# Substitutions in a minibinder against ribosomal RNA large subunit methyltransferase H

A loop leucine, next to a proline, marked the site studied on bacterial ribosomal RNA large subunit methyltransferase H. Beside this loop lay a helical surface bearing both nonpolar and charged residues. All structures and binding outcomes described here came from computation, not experiment.

Target sequence: MKIRLLSVGKVHEPSFKHGIEDFTQRINKYFKAEWVIIPTAKNAASLSEIELKKAEATSILSHIEKEDYLILMDERGKLLSSPQLAQFIQQRANESNKQLVFLIGGAFGVDASITNRAQFIWSFSPLVFPHMLARLILSEQLYRACTIIRNEKYHHI

Starting binder sequence: GKSYEEFLELLQRVQERYADAPLEEAVAALERVVNEAEEAVREAERRGDEPRIRELIYAFAEAGARAAEFLVERKRRLAAAQ

The 82-residue binder met the target through helices 2 and 3. Each candidate was made from the running best, initially the starting design, and replaced it only when predicted to bind better.

## 1. I57->S

Binder I57, in helix 3, rested against target S15, F16 and L136. Carrying I57->S, the binder was predicted to interact with the target far more weakly than the running best. The variant could not be placed on the target with confidence. A small, polar serine probably could not fill the largely nonpolar space that isoleucine had occupied.

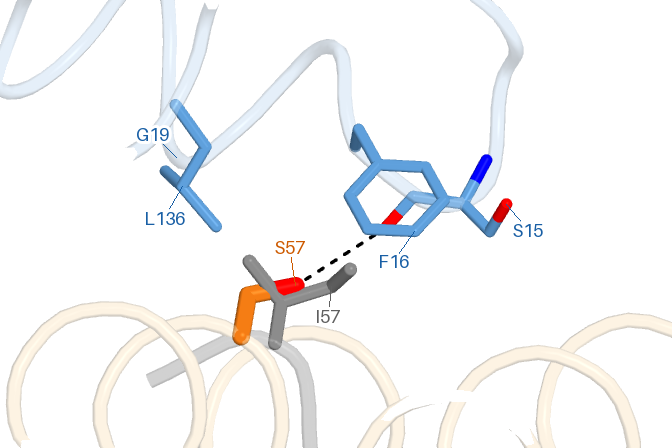
Binder I57->S, with the old side chain in gray, the new one in orange, and target S15, F16, G19 and L136 in blue. These views use one predicted model apiece and draw its polar contacts as dashes; the text follows the consensus of the predictions, so the two can differ.

## 2. L71->F

Binder L71, in helix 3, touched the target loop at P126 and L127. Versus the running best, the L71->F variant was predicted to be the stronger binder, and it was carried forward. Phenylalanine kept both contacts and added target S125, suggesting that its broad ring covered the loop better. Elsewhere, binder A61 reached target E140, while hydrogen bonds to target H18 and S82 were lost.

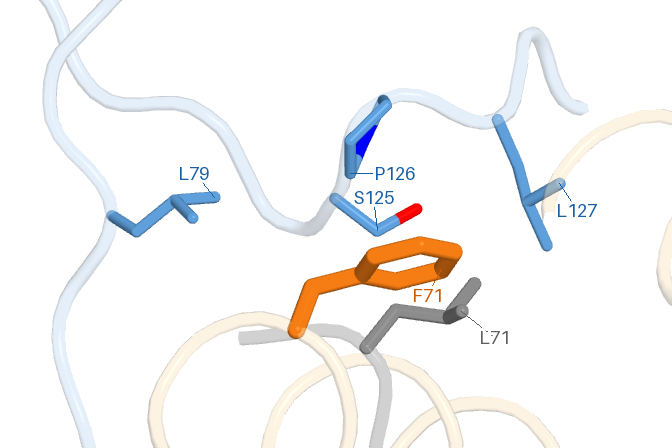
Binder L71->F beside target L79, S125, P126 and L127.

## 3. F60->L/A68->I/F71->E

In binder helix 3, F60 touched target L133, A68 grazed target F124, S125 and Q141, and F71 covered target S125 through L127. As far as binding the target went, F60->L/A68->I/F71->E was predicted to be neutral. Leucine met target F16 and L133, and isoleucine settled against target F124 and Q141, but glutamate retained only target P126. Better packing at the first two positions may have offset the cost of a charge beside the loop.

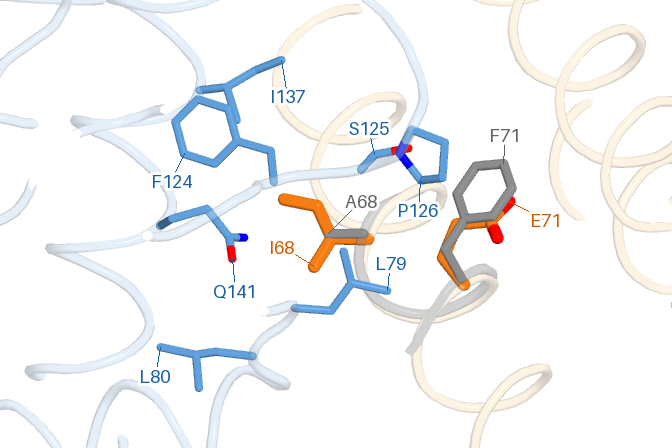
Binder F71->E and A68->I near target L79, F124, S125, P126 and Q141.

## 4. L30->V

Binder L30, in helix 2, leaned on target L127. With L30->V, the modelled interaction roughly matched that of the running best. Valine still reached target L127, which may explain why the shorter side chain was tolerated, although binder F71 lost contact with target S125.

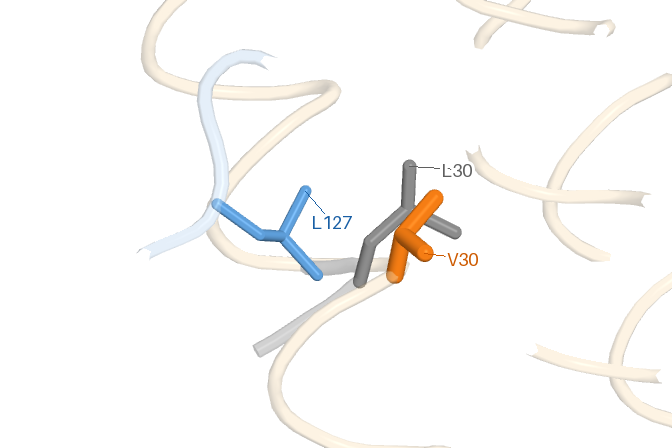
Binder L30->V beside target L127.

## 5. F60->L

In the running best, binder F60 in helix 3 lay against target L133. The F60->L variant was predicted to be the stronger binder of the two and became the running best. Leucine touched target F16 as well as L133, and binder E31 gained a hydrogen bond to the backbone of target V128. A smaller, more flexible hydrophobic side chain perhaps let the helices seat more comfortably.

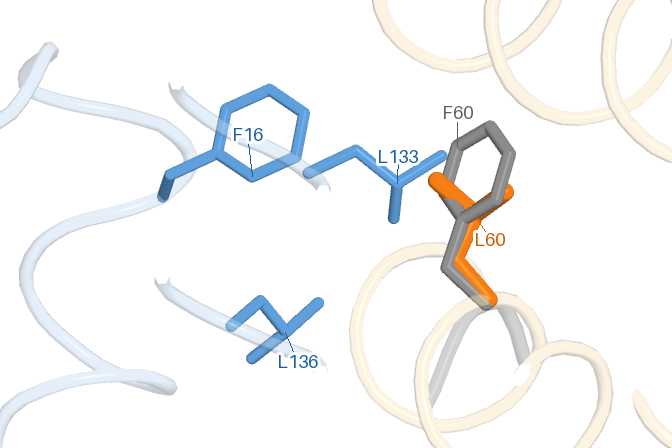
Binder F60->L among target F16, L133 and L136.

## 6. V34->I/E45->N/F71->Y

In binder helix 2, V34 skimmed target L127, F129 and L133, while E45 hydrogen-bonded to target S15 near the like-charged target E13. Binder F71 touched target P126 and L127. For binding, V34->I/E45->N/F71->Y was predicted to be strongly detrimental.

Isoleucine met target F129, asparagine touched target S15 without the hydrogen bond, and tyrosine contacted target L79, S125 and P126 but left L127. Binder L30 also lost target L127. A looser hold on the loop was a plausible cause, though this candidate could not separate the substitutions.

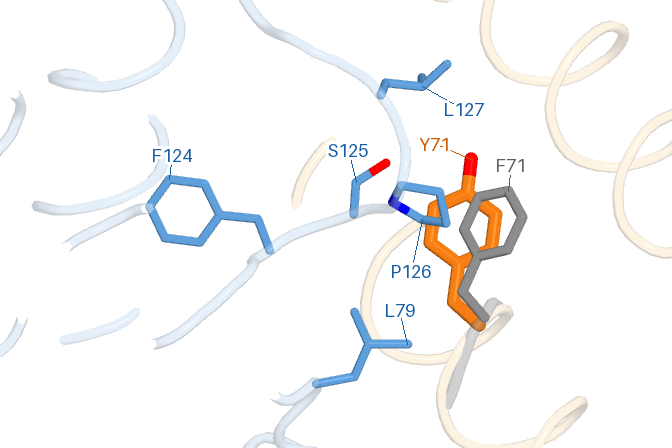
Binder F71->Y near target L79, F124, S125, P126 and L127.

## 7. E31->Y/Y58->W/G64->M

Binder E31, in helix 2, touched target L127 and hydrogen-bonded to the target V128 backbone. In binder helix 3, Y58 hydrogen-bonded to target D22 and rested on target F23, while G64 only brushed target I137. Carrying E31->Y/Y58->W/G64->M, the binder formed a far weaker predicted interaction than the running best.

The new tyrosine preserved the contacts of binder E31. Tryptophan touched target F23, R26 and Y154 but lost the bond to D22, and methionine reached target F129, L133, L136 and I137. The lost bond, or crowding where glycine had left room, may have outweighed the added contacts.

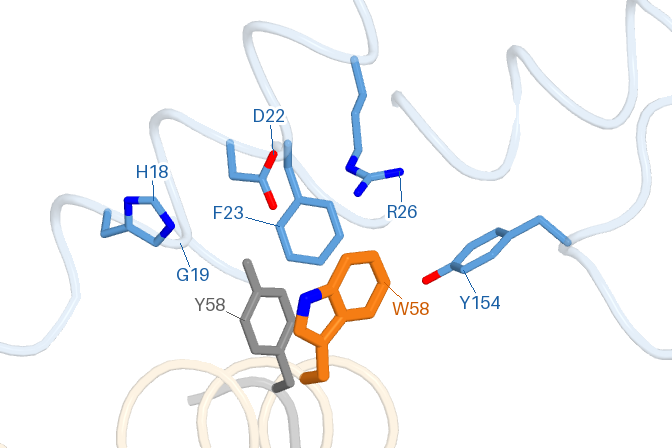
Binder Y58->W near target H18, D22, F23, R26 and Y154.

## 8. E31->F/R54->H/A67->T

Binder E31 engaged target L127 and the V128 backbone. In binder helix 3, R54 lay against target H18, and A67 grazed target S125 and L127. Versus the running best, E31->F/R54->H/A67->T was expected to bind about equally well. Phenylalanine kept target L127 but could not form the hydrogen bond, histidine kept target H18, and threonine pressed against target L127. Small gains and losses possibly cancelled.

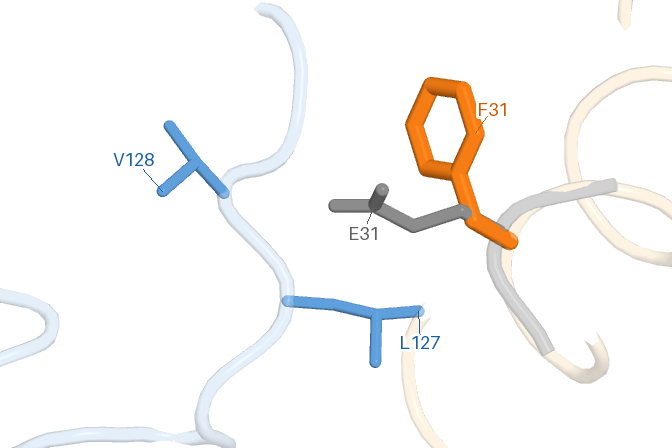
Binder E31->F beside target L127 and V128.

## 9. F71->Y

Binder F71 rested on target P126 and L127. As far as predicted binding went, F71->Y alone was strongly detrimental. Tyrosine retained only target P126, binder L30 lost target L127, and binder E31 lost its bond to target V128. The added hydroxyl probably suited this nonpolar spot poorly and disturbed the fit along the loop. This substitution could have been enough to account for candidate 6.

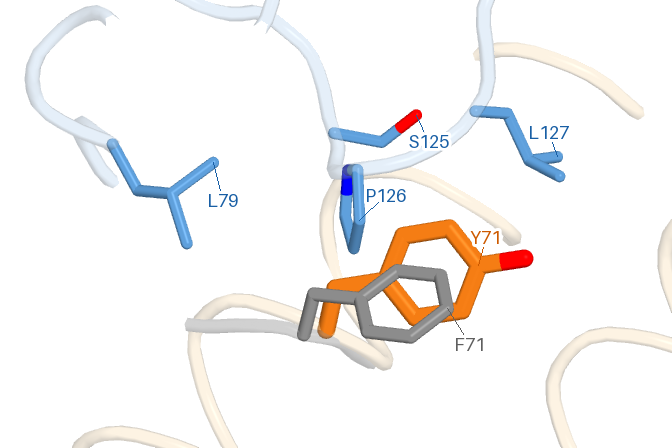
Binder F71->Y beside target L79, S125, P126 and L127.

## 10. V27->F

Binder V27, in helix 2, touched target L127. With V27->F, the computed interaction was weaker than that of the running best. The ring reached target P126 as well as L127, but binder L30 and E31 lost their respective contacts with target L127 and V128. The extra bulk seemed to displace its neighbours from the loop.

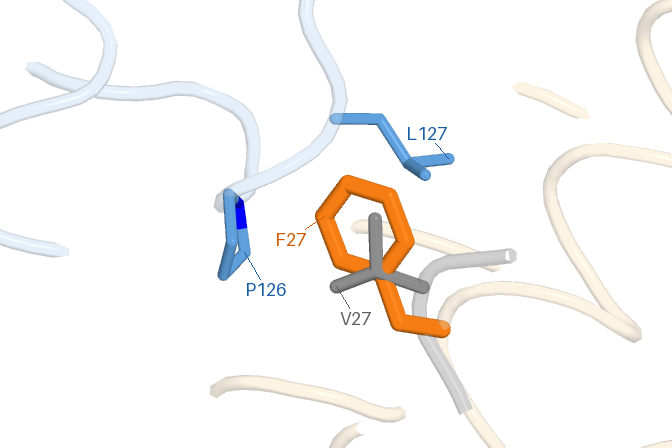
Binder V27->F beside target P126 and L127.

## 11. V41->T

Binder V41, in helix 2, made only marginal contact with target S15. Versus the running best, the V41->T variant was predicted to be about as good a binder. Threonine made no lasting contact with the target, consistent with a peripheral position that accepted a polar residue of similar size.

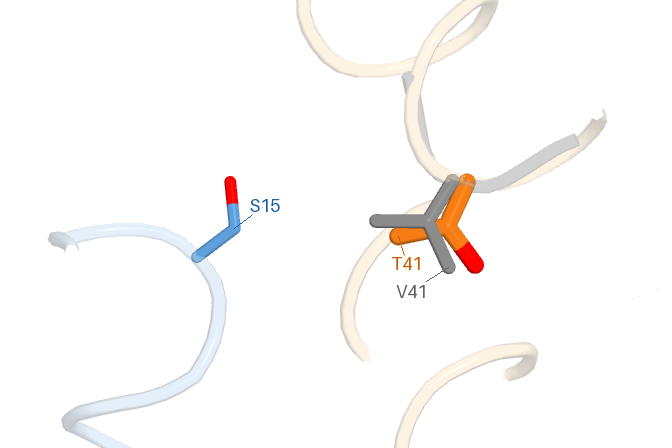
Binder V41->T near target S15.

## 12. E69->S

Binder E69, in helix 3, lightly touched target S82 and H155. In terms of modelled binding, E69->S was neutral. Serine merely brushed target I157, so neither side chain appeared to contribute much.

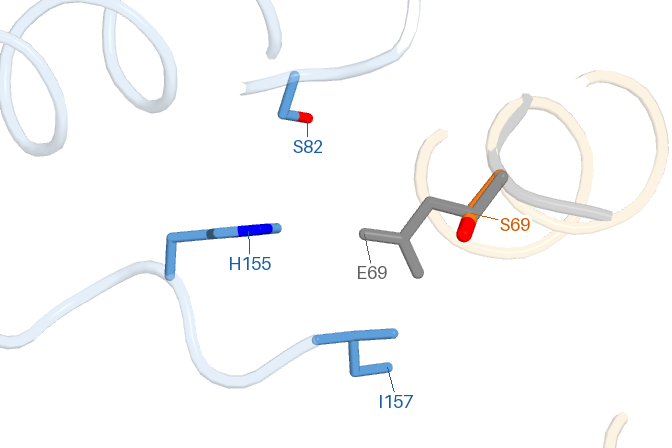
Binder E69->S near target S82, H155 and I157.

## 13. F71->T

The ring of binder F71 lay over target P126 and L127. Carrying F71->T, the binder was predicted to hold the target more weakly than the running best. Threonine still touched both residues, but binder L30, A61 and V72 lost target L127, E140 and L80, respectively. A small, polar residue probably supported the surrounding interface less well than a large nonpolar one.

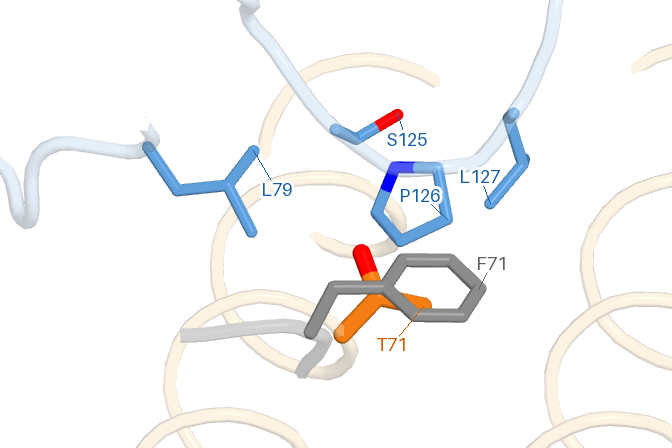
Binder F71->T beside target L79, S125, P126 and L127.

## 14. E38->L/F71->Y/R76->A

Binder E38, in helix 2, grazed target F16 and P130. In binder helix 3, F71 touched target P126 and L127, and R76 had no stable target contact. Versus the running best, E38->L/F71->Y/R76->A was predicted to be the weaker binder. Leucine remained marginal and alanine remained out of contact, while tyrosine touched target L79 and P126 but again left L127. Given candidate 9, tyrosine was the likely cause, although the contacts did not explain the smaller penalty here.

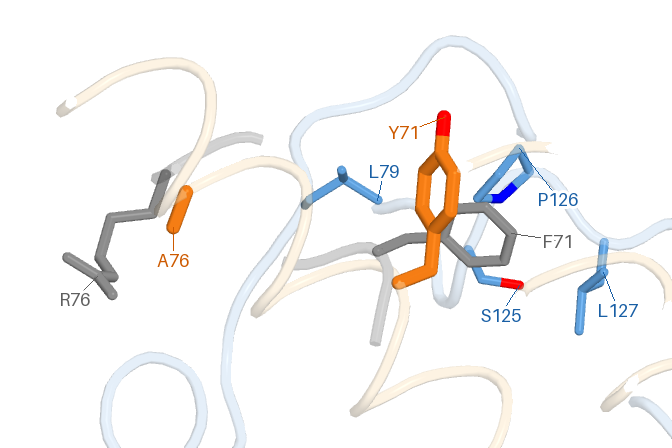
Binder F71->Y and R76->A, shown with target L79, S125, P126 and L127.

## 15. L60->M/A61->L/V72->A

Along binder helix 3, L60 touched target F16 and L133, A61 faced target F23, L136 and E140, and V72 rested on target L79, L80 and S81. For binding the target, L60->M/A61->L/V72->A was computed to be strongly detrimental.

Methionine kept the same partners and leucine added target I137, but alanine scarcely reached target L79. Binder I57 lost target L136, and binder Y58 lost its bond to target D22. Leucine may have wedged the surfaces apart while alanine left a gap, but neither was tested alone.

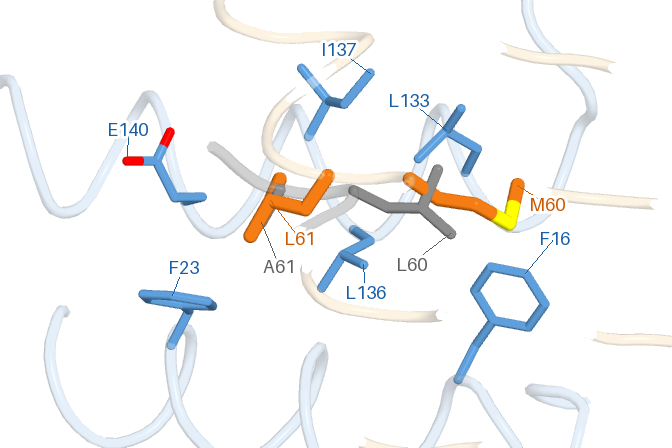
Binder A61->L and L60->M among target F16, F23, L133, L136, I137 and E140.

## 16. E38->L/A67->I/A68->I

Binder E38 lightly touched target F16 and P130. In binder helix 3, A67 skimmed target S125 and L127, and A68 skimmed target F124, S125 and Q141. Carrying E38->L/A67->I/A68->I, the binder formed a stronger predicted interaction than the running best, and all three substitutions were kept.

Binder I67 rested against target L127 and F129, and binder I68 against target F124 and Q141, while binder L38 stayed marginal. Binder V27 gained target P126, although binder L30, E31 and L60 lost target L127, V128 and F16, respectively. The isoleucines plausibly filled space that the alanines had left, but the gain could be assigned only to the set.

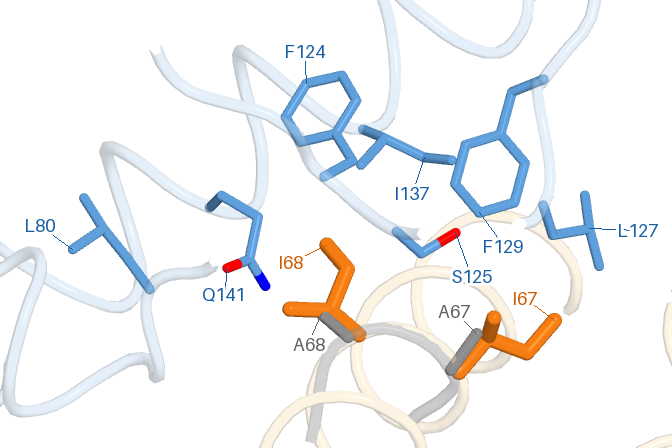
Binder A68->I and A67->I near target F124, S125, L127, F129 and Q141.

## 17. A28->E

Binder A28, in helix 2, had no persistent contact with the target. Versus the running best, the A28->E variant was expected to bind about equally well. Glutamate made no such contact either, so its charge presumably lay too far from the interface to matter.

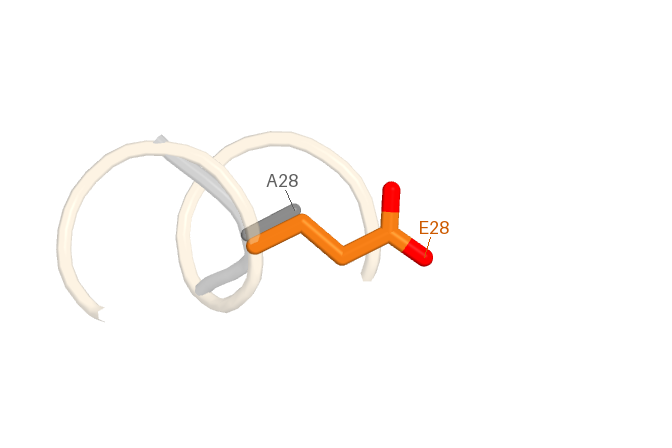
Binder A28->E, with no target residue close enough to be drawn.

## 18. V72->P

Binder V72, in helix 3, lay against target L79, L80 and S81. As far as binding went, V72->P was predicted to be neutral. Proline kept only target S81, and binder L23, I67 and K75 lost target P126, F129 and L79, respectively. In exchange, binder L30 regained target L127, binder E31 regained its bond to target V128, and binder E69 met target S81. These shifts may have balanced out, despite the tendency of proline to distort helices.

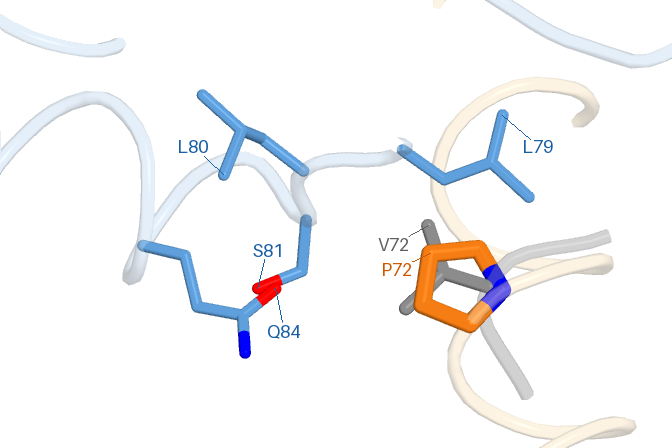
Binder V72->P near target L79, L80, S81 and Q84.

## The best design and the preferences of the target

Candidate 16 was the overall best. It differed from the start by E38->L/F60->L/A67->I/A68->I/L71->F and was predicted to bind far better, through a confidently modelled interface.

Final binder sequence: GKSYEEFLELLQRVQERYADAPLEEAVAALERVVNEALEAVREAERRGDEPRIRELIYALAEAGARIIEFFVERKRRLAAAQ

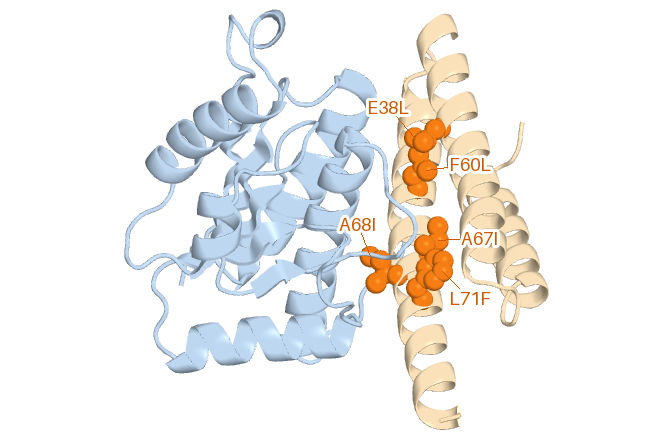
The whole final complex, with the target in pale blue, the binder in pale orange and the side chains that differ from the start as orange spheres.

The predictions favored close nonpolar coverage of the target loop from F124 to F129. Phenylalanine was the best residue tried at binder position 71, and isoleucines at 67 and 68 were favored as a set with leucine at 38. Against the target helices, the preferred binder had isoleucine at 57, leucine rather than phenylalanine at 60, and small residues at 61 and 64. It also retained hydrogen bonds from binder E45, R54 and Y58 to target S15, H18 and D22, and salt bridges from binder R42 and E62 to target E13 and R144, although none was tested in isolation.

The predictions disfavored serine at binder position 57, tyrosine or threonine at 71, phenylalanine at 27, and the combinations that enlarged 61 or 64. The single substitutions at binder positions 28, 30, 41, 69 and 72 made little difference. Overall, the predictions favored hydrophobic side chains sized to the available space over bulk that merely reached more of the target.